Substitutions in an Antibody Fv Modelled Against an Acinetobacter DUF2237 Domain-Containing Protein

Target, a DUF2237 domain-containing protein from Acinetobacter: MSIHPDPNINRLNVLGEPLSSCCFDPITGYFRNGFCHTATTDLGQHTVCAQMTSEFLNYSQKVGNDLITPFPEAGFPGLKPGDFWCICVTRWVDAYQDGYAPPIKIQACHQAALSYVPLDVLMDYAV

Starting Fv, numbered sequentially along each chain: VH: EVKLVESGGDLVKPGGSLKLSCAASGFTFSKYAMSWVRQTPDKRLEWVATIRNQKGKKYYPDSVKGRFTISRDNAKNTLYLQIDSLKSEDTAIYFCARLNYFTGMDYWGQGTSVTVSS VL: DIVMTQSPATLSVTPGDRVSLSCRASQTVLKNLHWYQQKSHESPRLLIKFASERDSGIPSRFSGSGSGSDFTLSINSVEPEDVGVYYCQNGVTSPITFGGGTKLEIK

Computed backbone of the complex, before any changes:
């Protein structure tokens, strides 16, 4: 079972710079290495380093993406406001459309997120 | 049925001003980002403004920044483009377009013609 | 600014031909690339979004491929109604930019 990023996918952020870490406590990322790295096996495209807000967490739970409840079998600790986490880019996009998009750590968002959301939109949410 | 209808295009002199309107129907206007795109006489397409559905953010290329102002009235389902300090290179057909989320322009109006001439 | 370069400028074909239209970006646009068709005296119409996804109501003879900086719009059997100009569009960053267009005409 592969647990590391795909060597055919770059490790650049949305600014074209080396991808910065998102968070190590809680340790995040599709590969649980603290980075929003991705691979062809990452079907969810966990490329957006988002800072959790109460609004986003509650919205996410309501729409079937429960980020609050721990799921230890998948290494998911449950999140609270203020935590940073690599979330699915399409979940961020849906939240944006509904008015609940959380802020993001721009340097820690993988360049692949730009296939779904333009840089200028991400910059408007940068913390 | 999604429908976008532009109006307000005219013949104007250099240095003049115009306000274009785009009446929207058939969808929840406030949910969508909207853009203006112009087509110059040589058939090239040039994006000139976007207004987002969230935070009201407005974006312009350098070629029109400071002269063009996009705005929207969600209560009237209307998009606007104020065009000031008009130059001959602003001569074009101006289209209103709805964005599919952020970037794909999935519906376009029929356009309104702006001619800048002495 | 991301420059979008389309080739050829004009493509003359016979109905039933398979054709390919090229779009090249000066920087990566990943898959955030859209194709439009504009028929004579009409507005542009979205054909392909995100490099390869047909928009609603677009015939299956149209397809898109590519990622990064090199993209292709294919029509696997050209029909007379396909006459028009085809534009590609960068969707990855401001400014939004379009290619110069490829005019498709019937011989």
């Amino acid at each position: 079972m592969s647990i590391h990023p795909d060597p055919n996918i770059n490790r650049l952020n949305v600014l074209g710079e080396p991808l910065s870490s998102c968070c190590f406590d809680p340790i995040t990322g599709y590969f649980r290495n603290g980075f929003c790295h991705t691979a062809t096996t990452d079907l969810g495209q966990h490329t957006v380093c988002a800072q959790m807000t109460s609004e986003f967490l509650n919205y996410s739970q309501k729409v079937g993406n429960d980020l609050i409840t721990p799921f230890p079998e998948a290494g998911f600790p449950g999140l609270k406001p203020g935590d940073f986490w690599c979330i699915c880019v399409t979940r961020w996009v849906d939240a944006y459309q509904d008015g609940y998009a959380p802020p993001i750590k721009i340097q820690a968002c993988h360049q692949a997120a730009l296939s779904y959301v333009p840089l200028d939109v991400l910059m408007d949410y940068a913390v | 049925e999604v429908k976008l209808v532009e109006s307000g295009g005219d013949l104007v002199k250099p240095g003049g001003s115009l306000k274009l309107s785009c009446a929207a129907s058939g969808f929840t206007f406030s949910k969508y980002a909207m853009s203006w795109v112009r087509q110059t006489p040589d058939k090239r397409l040039e994006w000139v403004a976007t207004i987002r559905n969230q935070k009201g953010k407005k974006y312009y290329p350098d070629s029109v920044k400071g002269r063009f102002t996009i705005s929207r009235d969600n209560a009237k389902n209307t998009l606007y483009l104020q065009i000031d300090s008009l130059k001959s290179e602003d001569t074009a057909i101006y289209f209103c377009a709805r964005l599919n989320y952020f970037t794909g322009m999935d519906y376009w109006g029929q356009g309104t013609s702006v001619t800048v001439s002495s | 600014d991301i420059v979008m370069t389309q080739s050829p400028a004009t493509l003359s074909v016979t109905p039933g031909d398979r054709v390919s239209l090229s779009c090249r970006a000066s920087q990566t646009v990943l898959k955030n690339l859209h194709w439009y068709q504009q028929k004579s005296h009409e507005s542009p119409r979205l054909l392909i979004k995100f490099a390869s996804e047909r928009d609603s109501g677009i015939p299956s003879r149209f397809s898109g491929s590519g990622s990064g900086s090199d993209f292709t719009l294919s029509i696997n059997s050209v029909e007379p109604e396909d006459v028009g100009v085809y534009y590609c569009q960068n969707g990855v960053t401001s400014p939004i930019t379009f290619g110069g267009g490829t005019k498709l005409e019937i011989k």

All structures and effects on binding were predicted by computation, not measured.

1. Engineered into the starting design, heavy-chain N53H + Q54G with light-chain K31L greatly loosened predicted binding. In CDR-H2, Gln54 had rested against target Tyr96 and hydrogen-bonded to its backbone, whereas heavy-chain Asn53 and light-chain Lys31 only grazed the target. Glycine has no side chain to offer Tyr96, a plausible cost, but the mutant could not be placed reliably enough to examine its contacts.

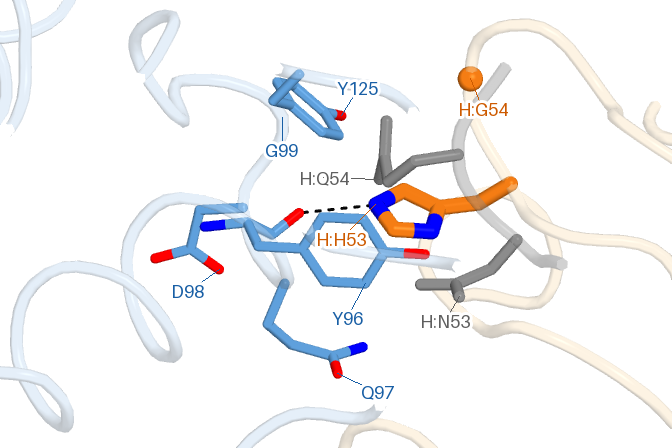
Heavy-chain N53H + Q54G near target Tyr96 and Gln97, with old side chains gray, new ones orange and target residues blue. Dashes in these pictures mark polar contacts in a single prediction; some don't hold up in repeat predictions, and the text doesn't count them.

2. Predicted binding by heavy-chain R52L + Y101R with light-chain N32S resembled that of the current lead, still the starting design. Leu52 gave up arginine's salt bridge to target Asp120, and Ser32 lost a hydrogen bond to the target Leu114 backbone. In CDR-H3, however, Arg101 kept tyrosine's packing against target Val93 and Gln97 and added a salt bridge to Asp94. Gains and losses may have cancelled, and the lead was kept.

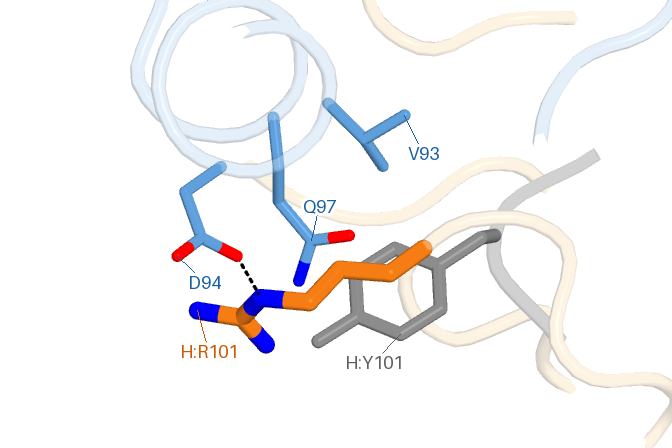
Heavy-chain Y101R with target Val93, Asp94 and Gln97.

3. For heavy-chain N53E + Y59I with light-chain S94N, the predicted direction of binding was downward. Glu53 packed against target Tyr96, and light-chain Asn94 retained serine's hydrogen bond to target Asp120. The clearest loss was in CDR-H2: Tyr59 had lain against Asp120 and hydrogen-bonded to target Asp124, while the shorter, nonpolar Ile59 scarcely reached Asp120. This acidic patch probably preferred a polar partner, although no substitution was tested alone.

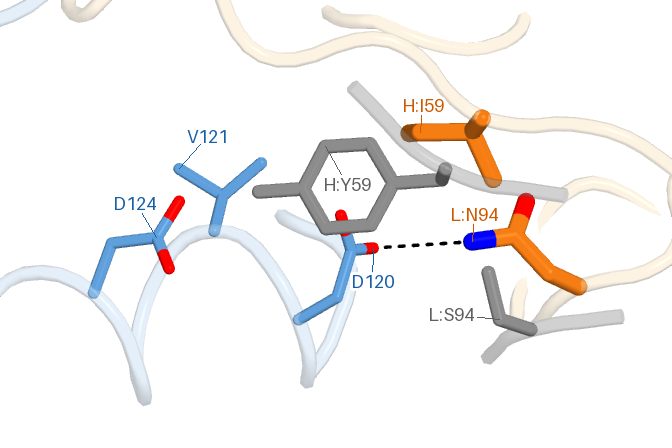
Heavy-chain Y59I and light-chain S94N with target Asp120, Val121 and Asp124.

4. Introducing heavy-chain R52H + Y59W + Y101L sharply weakened predicted binding. Arg52 and Tyr59 had engaged target Asp120 and Asp124, and Tyr101 had covered target Val93 and Gln97. Histidine is shorter than arginine and mostly uncharged, tryptophan lacks a hydroxyl, and leucine offers less surface than tyrosine. These changes may have compounded, but the model gave no dependable arrangement of the complex.

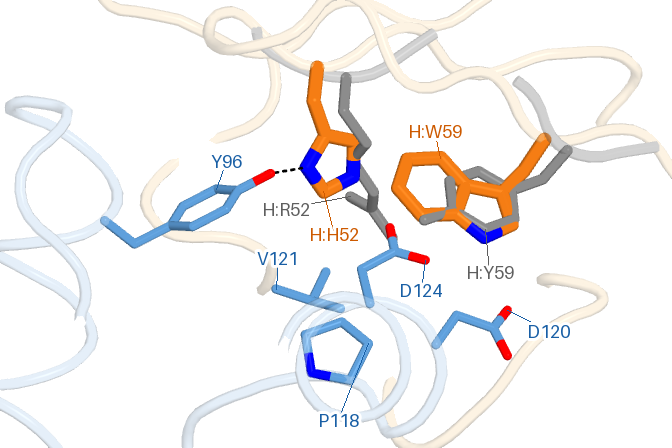
Heavy-chain R52H + Y59W near target Asp120, Val121 and Asp124.

5. Predicted binding by heavy-chain F102I trailed that of the current lead. In CDR-H3, Phe102 had nestled among target Val93, Tyr96, Val117, Pro118 and Val121. Ile102 only brushed Val93, Val117 and Pro118. This single substitution suggested that hydrophobicity alone was insufficient, and that the site needed the reach and broad face of the ring.

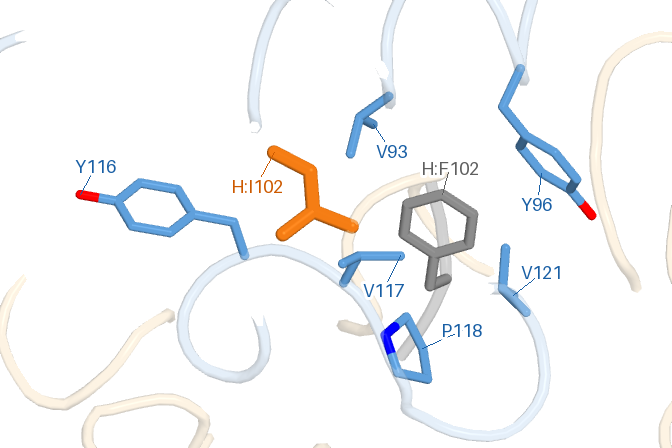
Heavy-chain F102I among target Val93, Tyr96, Val117, Pro118 and Val121.

6. Light-chain T28Q shifted predicted binding in neither direction. Neither threonine nor the longer glutamine made a lasting target contact from this CDR-L1 position, which probably explained the indifference. The lead kept Thr28.

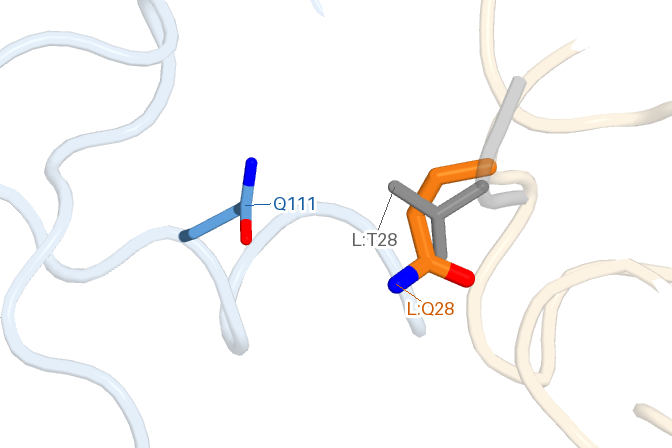
Light-chain T28Q with target Gln111.

7. Built into the current lead, heavy-chain K55L + Y101L + T103L loosened predicted binding. Leu55 still packed against target Tyr125 but lost lysine's hydrogen bond to the Asp124 backbone. Leu101 lay against target Val93 and Tyr96 instead of Val93 and Gln97, and Leu103 met target Pro118 as threonine had. Light-chain Phe50 gained contact with target Ser115, while light-chain Val92 slipped off target Leu114. The leucines apparently removed polar groups for little extra packing.

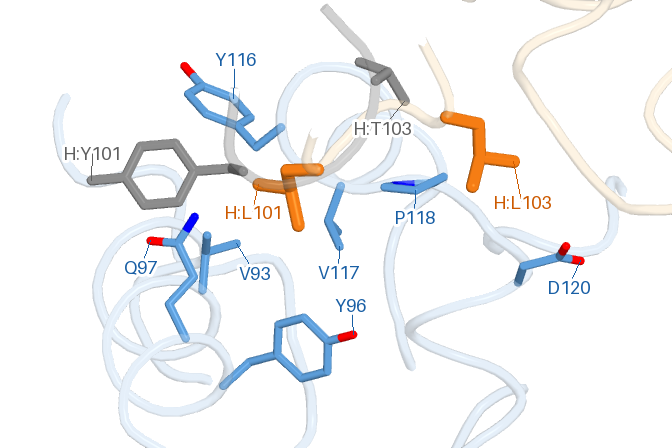
Heavy-chain Y101L + T103L with target Val93, Tyr96, Gln97 and Pro118.

8. Predicted binding by heavy-chain K57I with light-chain N32E + V92L fell far behind that of the current lead. Lys57 had lain against target Asp124, Asn32 had hydrogen-bonded to the target Leu114 backbone, and Val92 had packed against Leu114. No trustworthy complex emerged, so the cause remained uncertain. Isoleucine is a poor partner for aspartate, and glutamate, unlike asparagine or the serine of mutant 2, would put a negative charge near backbone carbonyls.

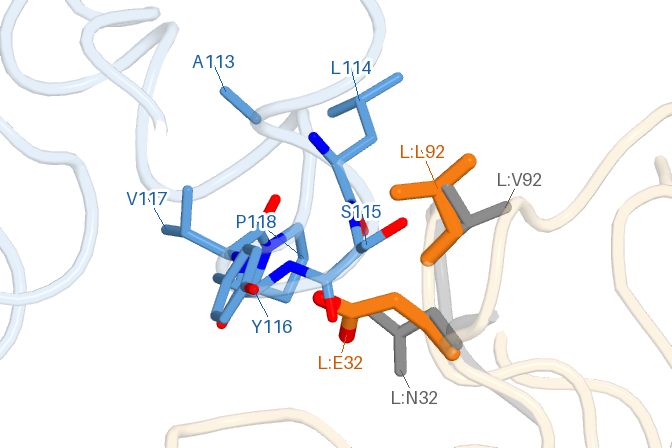
Light-chain N32E + V92L, laid onto the earlier design's pose, near target Leu114 and Ser115.

9. With heavy-chain K31T + Y59R and light-chain L30Y, predicted binding moved downward. Thr31 preserved a backbone hydrogen bond to target Gln97. Arg59 formed salt bridges with target Asp120 and Asp124, and Tyr30 kept leucine's packing against target Leu114 and Ser115 while adding a hydrogen bond to Gln111. Heavy-chain Gln54, however, lost its bond to the target Tyr96 backbone. The contacts did not readily explain the decline, a reminder that new salt bridges need not improve a design.

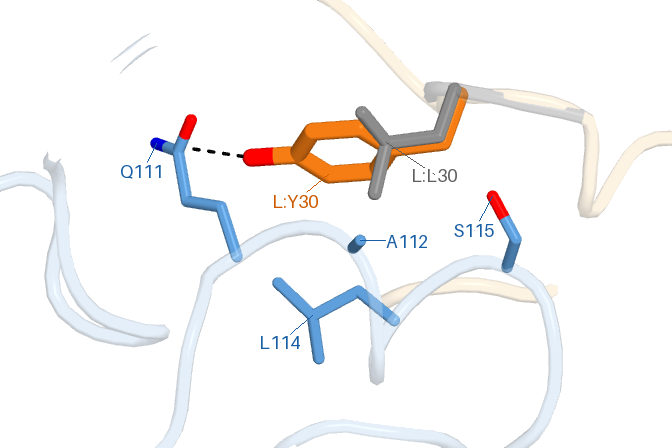
Light-chain L30Y with target Gln111, Leu114 and Ser115.

10. Engineered into the current lead, light-chain P95L greatly tightened predicted binding. Neither residue at this CDR-L3 position held a steady target contact, yet the heavy-chain contacts shifted. Tyr59 moved its hydrogen bond from target Asp124 to Asp120, Tyr101 bonded to target Asp94, and Lys55 packed against Asp124, while Arg52 let go of target Asp120 and Val121. Proline constrains the backbone, so replacing it may have let the loop and its neighbours settle differently. This mutant became the lead.

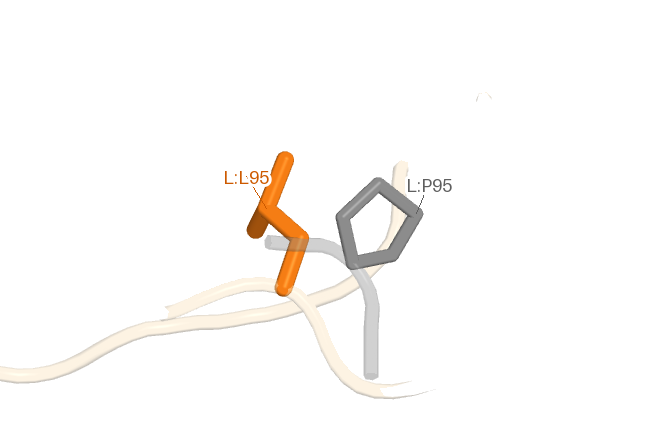
Light-chain P95L, with the old binder laid onto the new pose and no target residue close enough to draw.

11. Predicted binding by heavy-chain Q54R with light-chain K31I + V92Y was comparable to that of the current lead. Arg54 preserved glutamine's contacts with target Tyr96 and also reached Gly99 and the Gln97 backbone. Ile31 and Tyr92 turned glancing contacts into packing against target Ser115 and Leu114, respectively, but heavy-chain Lys57 stopped packing against target Asp124. The extra contacts brought no evident net benefit, and the lead was unchanged.

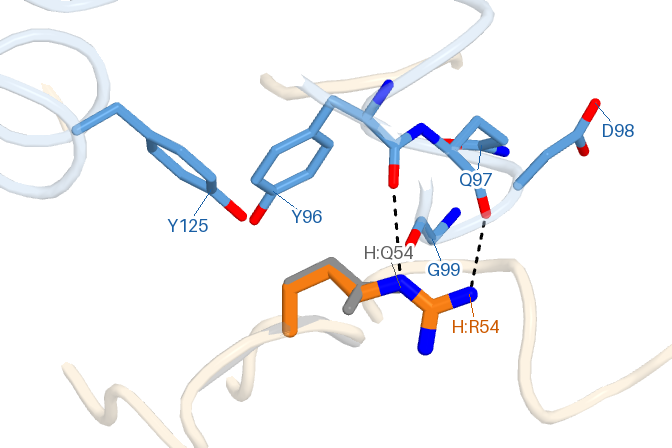
Heavy-chain Q54R with target Tyr96, Gln97 and Gly99.

12. For heavy-chain A33G + K57N with light-chain K31I, the predicted direction of binding was upward. Ile31 packed against target Ser115 and Tyr116, where lysine had only skimmed Ser115. Heavy-chain position 33 stayed out of steady contact, Asn57 surrendered lysine's salt bridge to target Asp124, and heavy-chain Lys31 lost its backbone bond to target Gln97. The new packing may have helped, but K31I had also appeared in mutant 11 without a net gain, so credit remained unassigned. All three substitutions entered the lead.

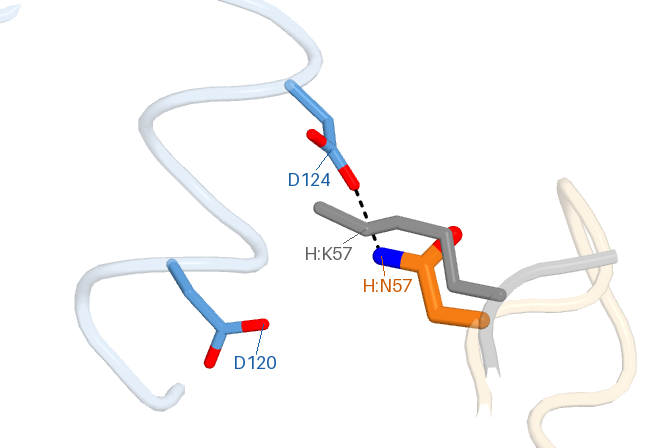
Heavy-chain K57N with target Asp120 and Asp124.

13. Added to the current lead, heavy-chain N53H + Q54G with light-chain V92Y weakened predicted binding. His53 packed against target Tyr96 and hydrogen-bonded to the backbone there and at Gln97, improving on asparagine's faint contact. Gly54, though, lost all of glutamine's hold on Tyr96, and Tyr92, like valine, only grazed target Leu114 and Pro118. As in mutant 1, histidine seemed unable to compensate for the missing side chain next door, although the two substitutions were never separated.

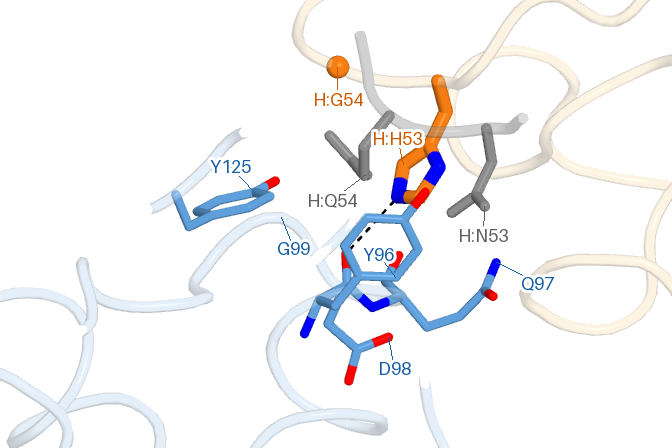
Heavy-chain N53H + Q54G with target Tyr96 and Gln97.

14. Predicted binding by heavy-chain N57K + G104M with light-chain V92Y surpassed that of the current lead. Where Asn57 had hardly reached target Asp124, the restored lysine formed salt bridges with Asp120 and Asp124. Tyr92 packed against target Leu114, while Met104, like glycine, made no persistent contact. Heavy-chain Tyr101 exchanged its bond to target Asp94 for packing against Thr90 and Tyr116, and light-chain Asn32 bonded to the Leu114 backbone. Charge pairing plausibly contributed, though it was not isolated. All three substitutions were carried forward.

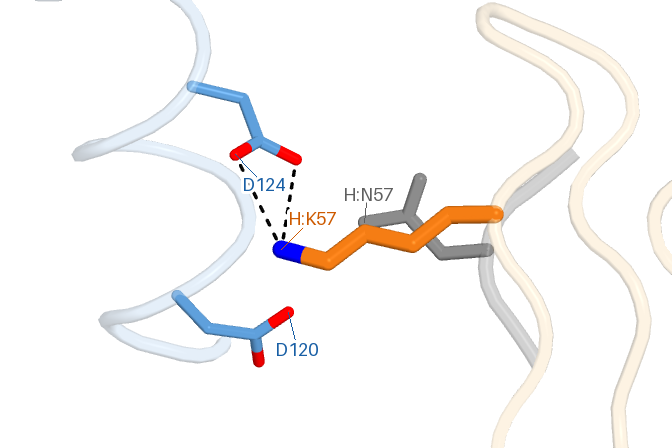
Heavy-chain N57K with target Asp120 and Asp124.

15. Heavy-chain K31R + N53A + K55H left predicted binding about level with the current lead. In CDR-H1, Arg31 maintained lysine's salt bridge to target Asp98. Ala53 lost a hydrogen bond to the target Gln97 backbone, and His55 only skimmed target Tyr125, where lysine had packed against Asp124 and Tyr125. Heavy-chain Arg52 may have compensated by pairing with Asp124 and packing against target Val121. The lead was retained.

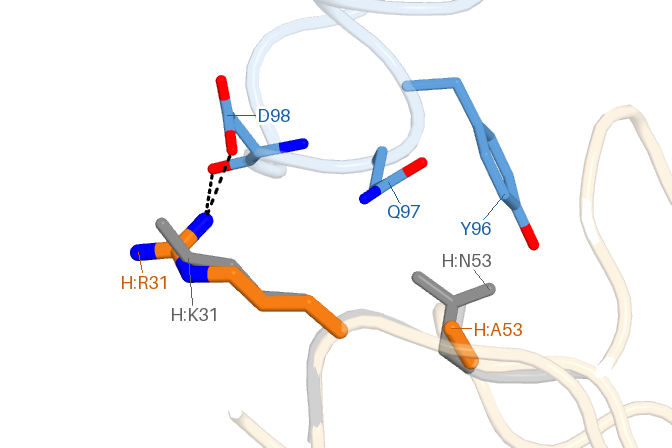
Heavy-chain K31R + N53A with target Tyr96, Gln97 and Asp98.

The best design was mutant 14, which carried heavy-chain A33G + G104M and light-chain K31I + V92Y + P95L. Its predicted binding far exceeded that of the starting design, and its interface was modelled with confidence.

Final Fv: VH: EVKLVESGGDLVKPGGSLKLSCAASGFTFSKYGMSWVRQTPDKRLEWVATIRNQKGKKYYPDSVKGRFTISRDNAKNTLYLQIDSLKSEDTAIYFCARLNYFTMMDYWGQGTSVTVSS VL: DIVMTQSPATLSVTPGDRVSLSCRASQTVLINLHWYQQKSHESPRLLIKFASERDSGIPSRFSGSGSGSDFTLSINSVEPEDVGVYYCQNGYTSLITFGGGTKLEIK

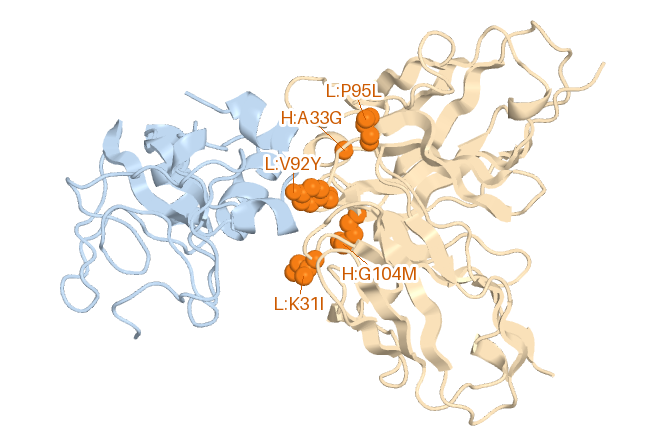
The final complex, with the target pale blue, the binder pale orange and side chains that differ from the start as orange spheres.

Overall, the predictions favored an aromatic ring at heavy-chain 102, set among target Val93, Tyr96, Val117, Pro118 and Val121, with tyrosine beside it at 101, where arginine also seemed tolerated. The target's helical Asp120 and Asp124 suited positive charge and hydrogen-bond donors, supplied by heavy-chain Lys57 and Tyr59 and light-chain Ser94, while target Asp98 paired with a basic residue at heavy-chain 31. The backbone at target Tyr96 suited a long donor, glutamine or arginine, at heavy-chain 54. Along target Leu114 to Tyr116, the favored design combined packing by light-chain Leu30, Ile31, Phe50 and Tyr92 with backbone bonds from Asn32. The clearest single gain came from leucine at light-chain 95, outside the contact surface.

The predictions disfavored isoleucine at heavy-chain 102. On the weaker evidence of combined substitutions, they also argued against glycine at heavy-chain 54, leucine at heavy-chain 101, replacement of heavy-chain Tyr59, aliphatic residues at heavy-chain 55 and 57, and negative charge at light-chain 32.